Interviewer: What chemical problem does this site on ClpS, the ATP-dependent Clp protease adapter protein, pose?

Designer: A binder has to cover a largely helical, hydrophobic patch while accommodating the acidic side chains around it. All structures and outcomes here are computed rather than measured, with each effect judged by comparing predicted interfaces.

Interviewer: The target sequence is: MTDSNVALKPKTVTKPKPEKPRLYKVLLLNDDYTPREFVTLVLKAVFRMSEETGRRVMMTAHKFGTAVVVVCTRDIAETKAKEAIDLAKDAGFPLMFTTEPEE

The starting nanobody is: QVQLVETGGGLVQPGGSLRLSCTASGFTFALYSMNWVRQAPGKGLEWLSGIRGYTGETYYVDSVKGRFTISRDNAKNTLYLQMNSLQPDDTAVYFCARTAPGTFGSIRGFDYWGQGTQVTVSS

The two are predicted to dock like this:
């Protein structure tokens, strides 16, 4: 059972294997207060979705409680989630996005 | 690339009117709060008016209430400032600025600015 992470060993050591960046999901959470049109606009503006894709993702969250919006590096996921949450706060809606590791 | 471009400045006599426009590109204009700020010669920046993204709620500094009207046309990606009853102390460079999400109410929270348009009120 080989771990993909490699630590450096003393001076007799083989070269270390670089660890690939861990990916993170951005999740859209359903709520009963944010207008569906607003959710779709945020998905288009922040996550660059088409109208059709944005509506599909919004409806997935409506049906199942959450929907995966994007998978990306941690920094990008957190930055985009924060931007989306802050746009919603400025408009007075409780719309929430979260991030979690894909693995 | 976010861009904001102001137009409509110029020379006007006291008591006159001007309408400034700010054309936006590179972002979903309808979702972002927008602002007008001015800088008179030798003075600091003065926030004048703001309009919220999505809801369209408007705000004004007391000194311009009743004379200036902020509005937006989201279909044209354009912000407006209608300025009436202009006086010499309204002479300034006028900027439009976008509010960074989550920073509403603070001039330090404006993340993108236009180059400004000169308004001169003189006889």
């Amino acid at each position: 059972m080989t771990d993909s992470n490699v630590a450096l060993k003393p001076k007799t050591v083989t070269k270390p294997k670089p660890e690939k960046p861990r990916l993170y999901k951005v999740l859209l959470l359903n709520d009963d207060y944010t207008p569906r049109e607003f959710v779709t606009l945020v998905l288009k503006a922040v996550f660059r979705m088409s109208e059709e894709t944005g509506r599909r993702v919004m409806m997935t969250a409506h049906k199942f409680g959450t929907a995966v919006v994007v998978v990306c590096t941690r920094d990008i996921a957190e930055t985009k989630a924060k931007e989306a949450i802050d746009l919603a706060k400025d408009a007075g809606f409780p719309l929430m996005f979260t991030t979690e590791p894909e693995e | 690339q976010v861009q904001l471009v102001e137009t409509g400045g110029g020379l006007v006599q006291p008591g006159g009117s001007l309408r400034l426009s700010c054309t936006a590109s590179g972002f979903t204009f309808a979702l972002y709060s927008m602002n007008w700020v001015r800088q008179a010669p030798g003075k600091g920046l003065e926030w004048l008016s703001g309009i919220r993204g999505y809801t369209g709620e408007t705000y004004y500094v007391d000194s311009v209430k009743g004379r200036f009207t902020i509005s937006r046309d989201n279909a044209k990606n354009t912000l407006y400032l209608q300025m009436n009853s202009l006086q010499p102390d309204d002479t300034a460079v006028y900027f439009c600025a976008r509010t960074a999400p989550g920073t509403f109410g603070s001039i330090r929270g404006f993340d993108y600015w236009g180059q400004g348009t000169q308004v001169t009120v003189s006889s």

How do they meet?

Designer: In the binder's CDR1, L31 nestles among target F38, L41, V42 and L87, T28 meets A45, and Y32 touches L87 and hydrogen-bonds to E83. In CDR2, Y54 covers target F38, L41 and F93, while R52 bonds to the backbone of D90. In CDR3, P101 rests on target D86 and L87, and the G102 backbone bonds to D90. This design is our first reference.

Interviewer: What does the binder edit L31F do?

Designer: It comes out far behind in the prediction. Leucine fits among the target's hydrophobic side chains, whereas the phenylalanine variant cannot be placed reliably. The rigid ring may be too bulky.

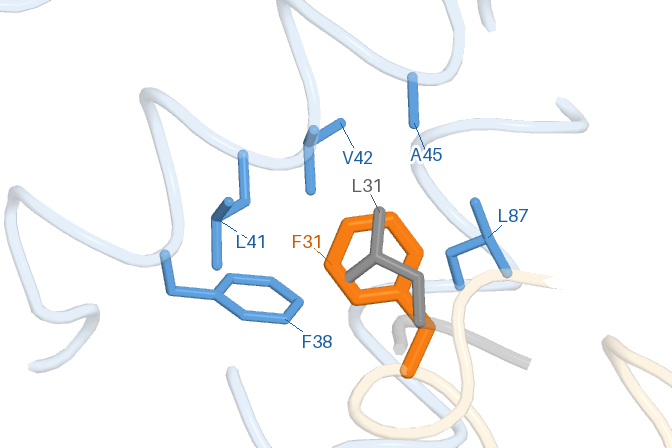
L31F beside target F38, L41, V42 and L87, with the old side chain gray, the new one orange and target residues blue. In every panel, a dashed line is a polar contact in that particular model; a bond that most other predictions lack is treated as absent in the text.

Interviewer: And G102Y in CDR3?

Designer: That variant is far less likely to bind, by the model, and has no dependable pose. Glycine probably lets the backbone approach target D90 in a way tyrosine cannot.

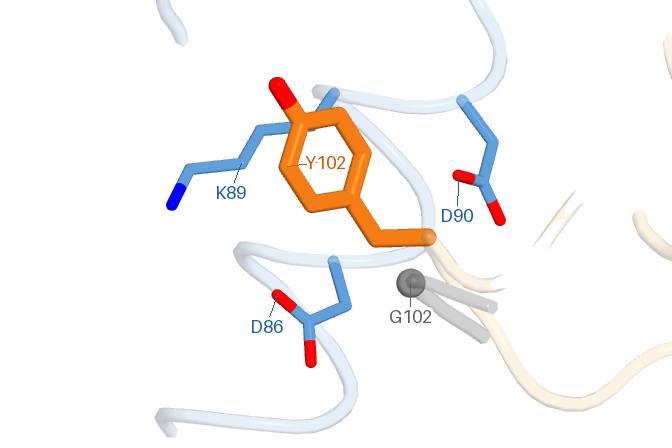
G102Y overlaid on the reference pose, near target D86, K89 and D90.

Interviewer: What about Y32G, Y54F and P101R together?

Designer: They are far inferior by the score, and the pose shifts. Position 32 loses target E83 and L87, and arginine keeps L87 but not D86. F54 retains its hydrophobic partners and adds E37. No single edit can be blamed.

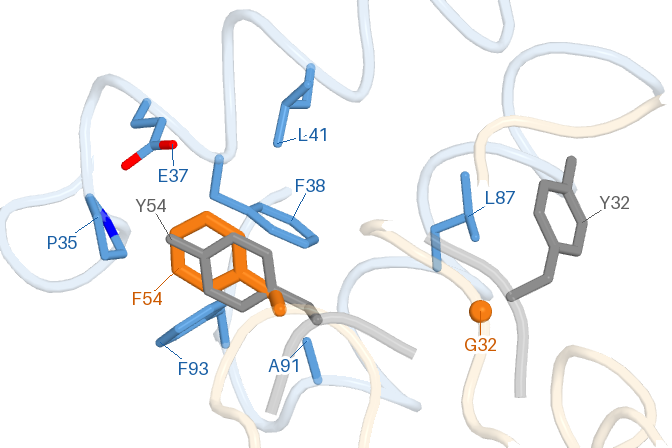
Y54F and Y32G with target E37, F38, L41, L87 and F93.

Interviewer: Suppose Y32G and Y54F come with T103S instead?

Designer: This also falls far behind in the prediction. G32 offers no stable contact, F54 trades target L41 for P35 and E37, and binder P101 loses D86. Serine, like threonine, only grazes target D90. The losses may add up.

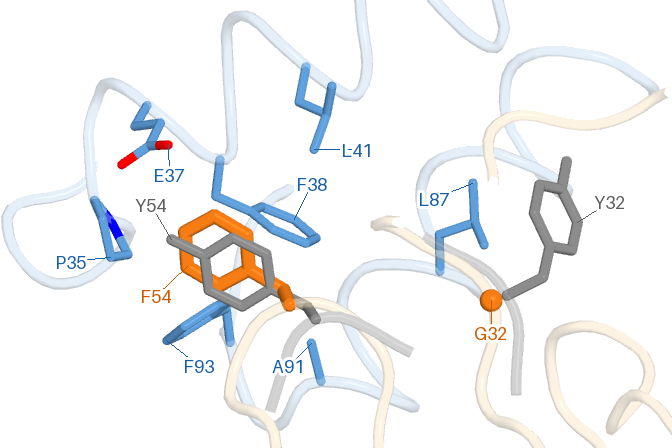
Y54F and Y32G with target P35, E37, F38, L87 and F93.

Interviewer: How does T99N fare?

Designer: It comes out ahead in the prediction and becomes the reference. Neither residue at this CDR3 position steadily touches ClpS, but binder P101 now reaches target E83, and binder F104 lies against D90 and bonds to it through the backbone. Asparagine may act indirectly by shaping the loop.

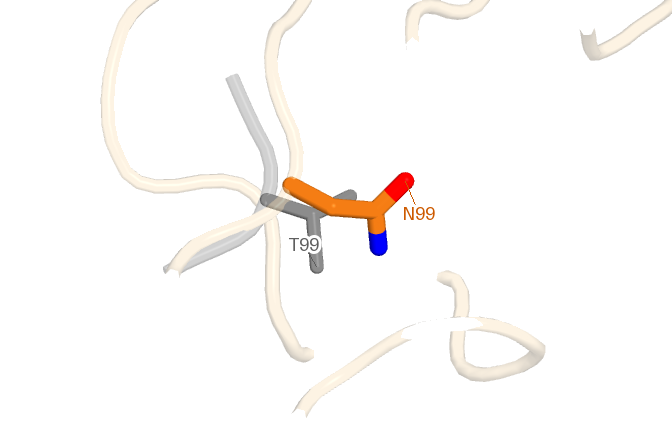
T99N, with no target residue close enough to draw.

Interviewer: What happens with Y32L?

Designer: It is about level by the score, so the reference stays. Y32 now contacts target L87 without the E83 bond, and leucine supplies similar nonpolar contact, though binder T28 loses a contact with L41.

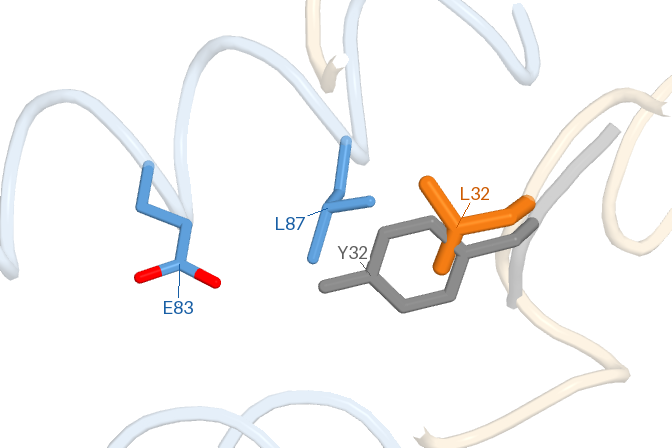
Y32L beside target E83 and L87.

Interviewer: And T55H with G102S?

Designer: By the model, binding is much less likely. In the reference, CDR2's T55 only brushes target A91, while G102 bonds to D90. The variant has no reliable placement. Even serine may be too much at 102, although histidine could contribute.

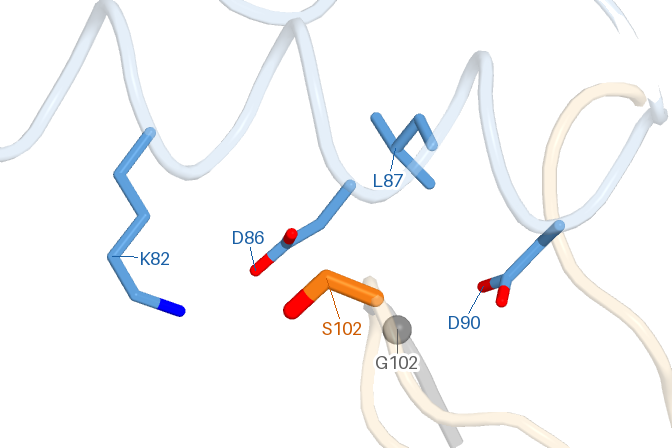
G102S superimposed on the reference pose, near target D86, L87 and D90.

Interviewer: What about A100F with P101E?

Designer: The pair is far inferior by the score, with no trustworthy pose. A100 scarcely meets target D90, while P101 sits against E83, D86 and L87. Glutamate there could repel the acids, and phenylalanine could crowd the loop.

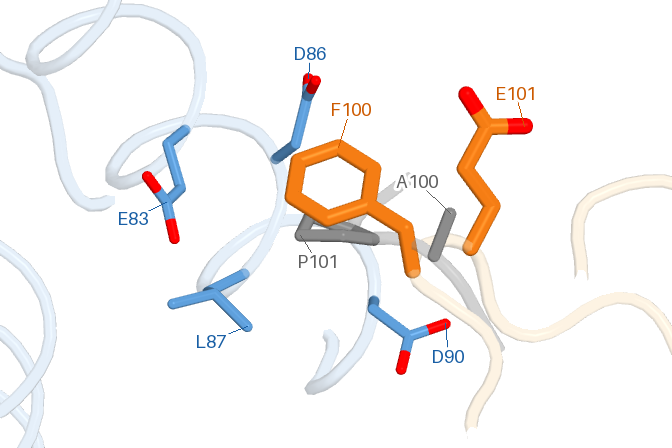
P101E and A100F near target E83, D86, L87 and D90.

Interviewer: And R52T with P101K?

Designer: They land far behind in the prediction, and the docking is uncertain. The arginine that bonds to target D90 is gone, as is proline's ring. Lysine might seem suited to an acidic surface, but charge alone appears insufficient.

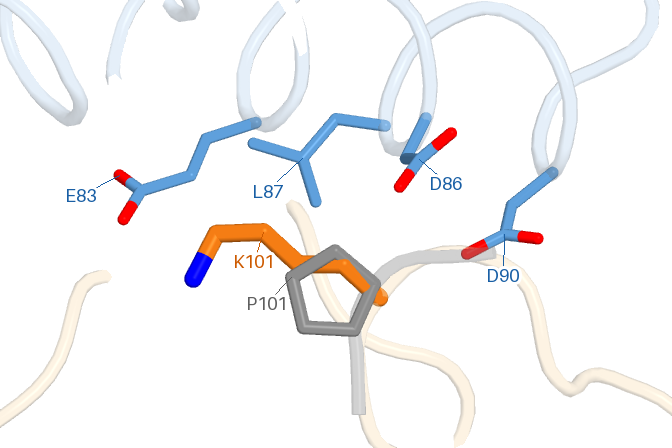
P101K near target E83, D86, L87 and D90.

Interviewer: How do L31Y, Y54F and G102R do?

Designer: The model makes this variant far less likely to bind and finds no convincing pose. Both the leucine in the hydrophobic patch and the glycine beside target D90 gain bulk. Either could be responsible, and Y54F's share cannot be separated.

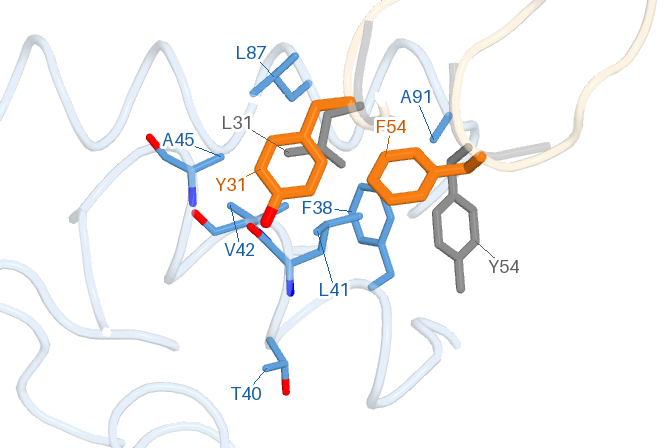
Y54F and L31Y overlaid on the reference pose, with target F38, L41, V42 and L87.

Interviewer: What of A30N with G102K?

Designer: By the score it is greatly inferior, and its placement is unresolved. A30 in CDR1 only skims target L41, so disturbing G102's bond to D90 is the likelier cause, though that is not isolated.

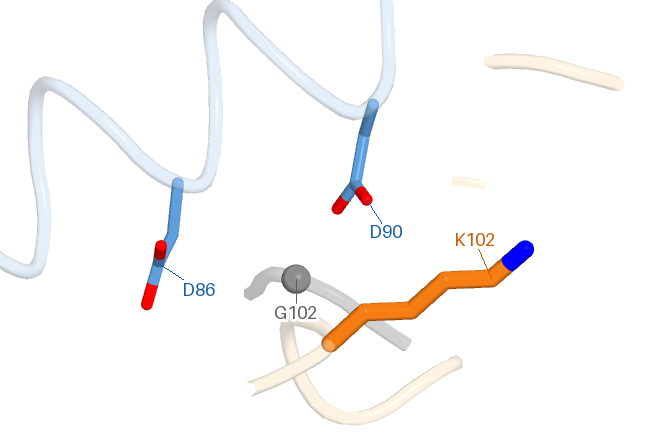
G102K placed on the reference pose, beside target D86 and D90.

Interviewer: And Y32I with T103V?

Designer: That comes out far behind in the prediction, without a credible pose. In the reference, Y32 touches target L87 and T103's backbone bonds to D90. Valine could in principle keep that bond, so the contacts leave the drop unexplained.

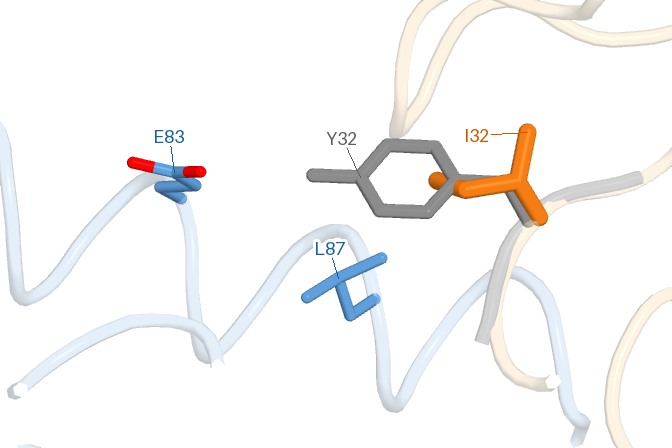
Y32I beside target E83 and L87.

Interviewer: What do Y54M and G102N give?

Designer: A variant much less likely to bind, by the model, with no settled orientation. Methionine removes the ring covering target F38, L41 and F93, while asparagine may distort the backbone at D90's side. Either might matter.

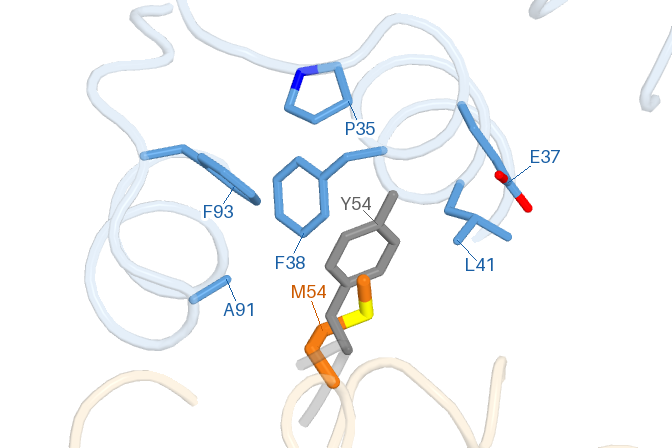
Y54M among target E37, F38, L41 and F93.

Interviewer: How about A30V with L31F?

Designer: It is far inferior by the score. V30, like alanine, hardly reaches target L41. F31 keeps leucine's partners and adds A45, but binder T28 and Y54 lose L41, and P101 loses E83. The ring may push its neighbours off the target.

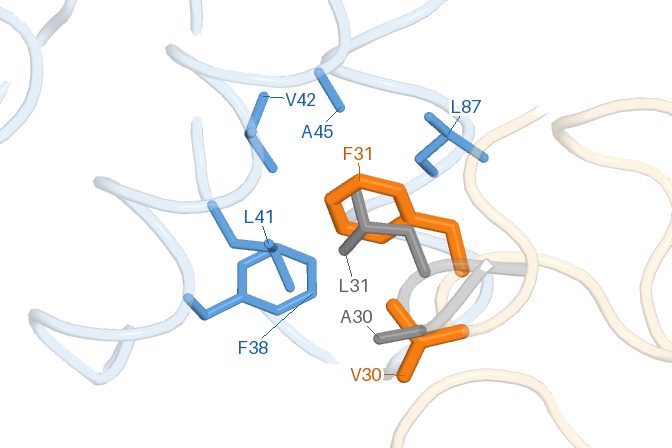
L31F and A30V with target F38, L41, V42, A45 and L87.

Interviewer: And Y54F alone?

Designer: It roughly ties in the prediction and is not kept. The ring still covers target F38, L41 and F93 and also meets P35 and E37, suggesting the hydroxyl matters little in this reference.

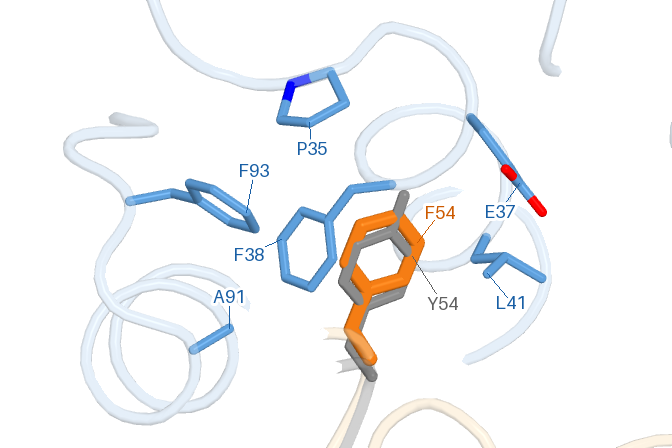
Y54F among target P35, E37, F38, L41 and F93.

Interviewer: What about A30I, Y32G and S106N?

Designer: Together they are superior by the score, and all enter the reference. I30 presses against target L41, which alanine hardly reached, while binder T28 loses that contact. G32 gives up target L87, and position 106 in CDR3 has no lasting contact either way. The longer hydrophobic side chain at 30 is a plausible cause, but is not isolated.

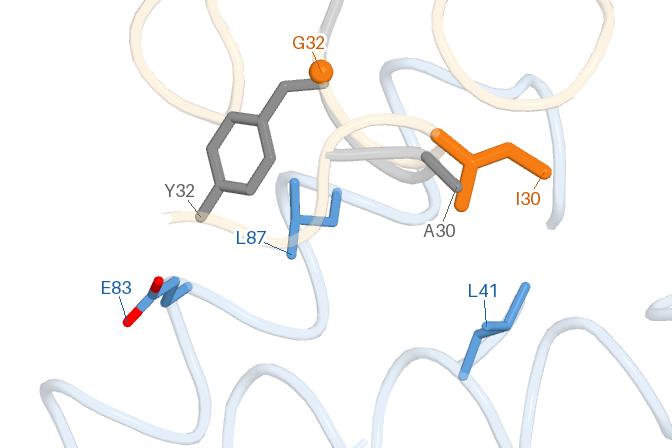
Y32G and A30I with target L41, E83 and L87.

Interviewer: What does reverting with G32Y do?

Designer: The variant is about as likely to bind, by the model, so G32 stays. Tyrosine regains target L87, but that contact seems to add little here.

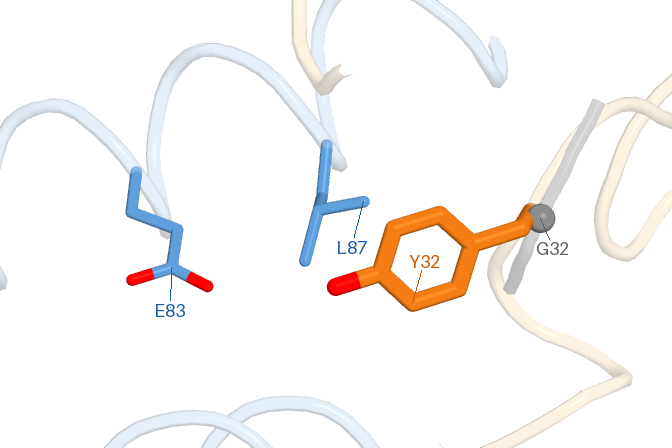
G32Y beside target E83 and L87.

Interviewer: And G32Y with G53A?

Designer: This pair comes out ahead in the prediction and is kept. Y32 again meets target L87. In CDR2, alanine's methyl settles against target A91, which glycine only brushed, and binder Y54 gains a hydrogen bond to E37. Since G32Y alone changes little, G53A probably supplies the gain, at least alongside Y32.

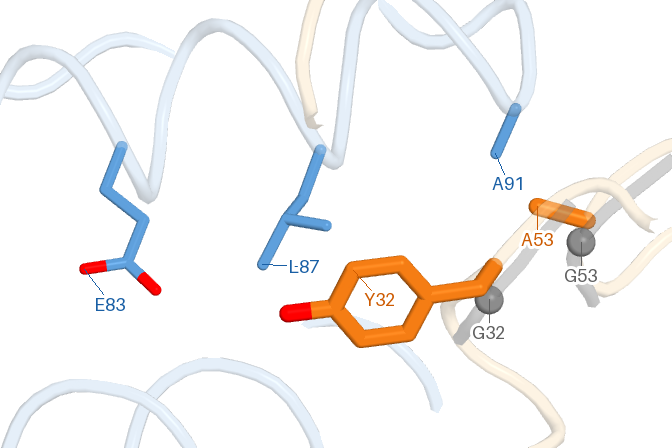
G32Y and G53A with target E83, L87 and A91.

Interviewer: Which design is best overall?

Designer: That one, carrying A30I, G53A, T99N and S106N. It is far superior to the start by the score, and its interface is confidently predicted. Its sequence is: QVQLVETGGGLVQPGGSLRLSCTASGFTFILYSMNWVRQAPGKGLEWLSGIRAYTGETYYVDSVKGRFTISRDNAKNTLYLQMNSLQPDDTAVYFCARNAPGTFGNIRGFDYWGQGTQVTVSS

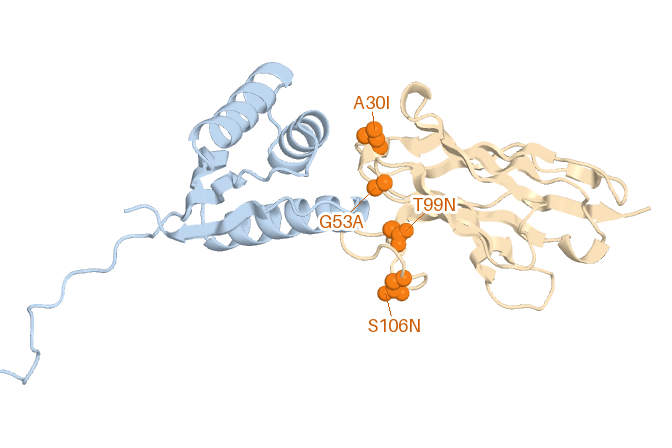
The whole final complex, with the target pale blue, the binder pale orange and side chains that differ from the start as orange spheres.

Interviewer: So what does this target want from a binder?

Designer: The predictions favor closely fitted hydrophobic cover: leucine at binder 31 among target F38, L41, V42 and L87, an aromatic ring at 54, alanine at 53 against A91, and possibly isoleucine at 30 against L41. Position 32 can accept tyrosine, leucine or glycine, depending on the accompanying residues.

At the acidic edge, they favor hydrogen bonds to target D90 from R52 and the backbone of binder residues 102 to 104, with proline at 101 against L87 and asparagine at 99 apparently supporting the loop. They argue against an aromatic residue at 31 and, mostly from combined edits, against replacing G102 or putting either charge at 101.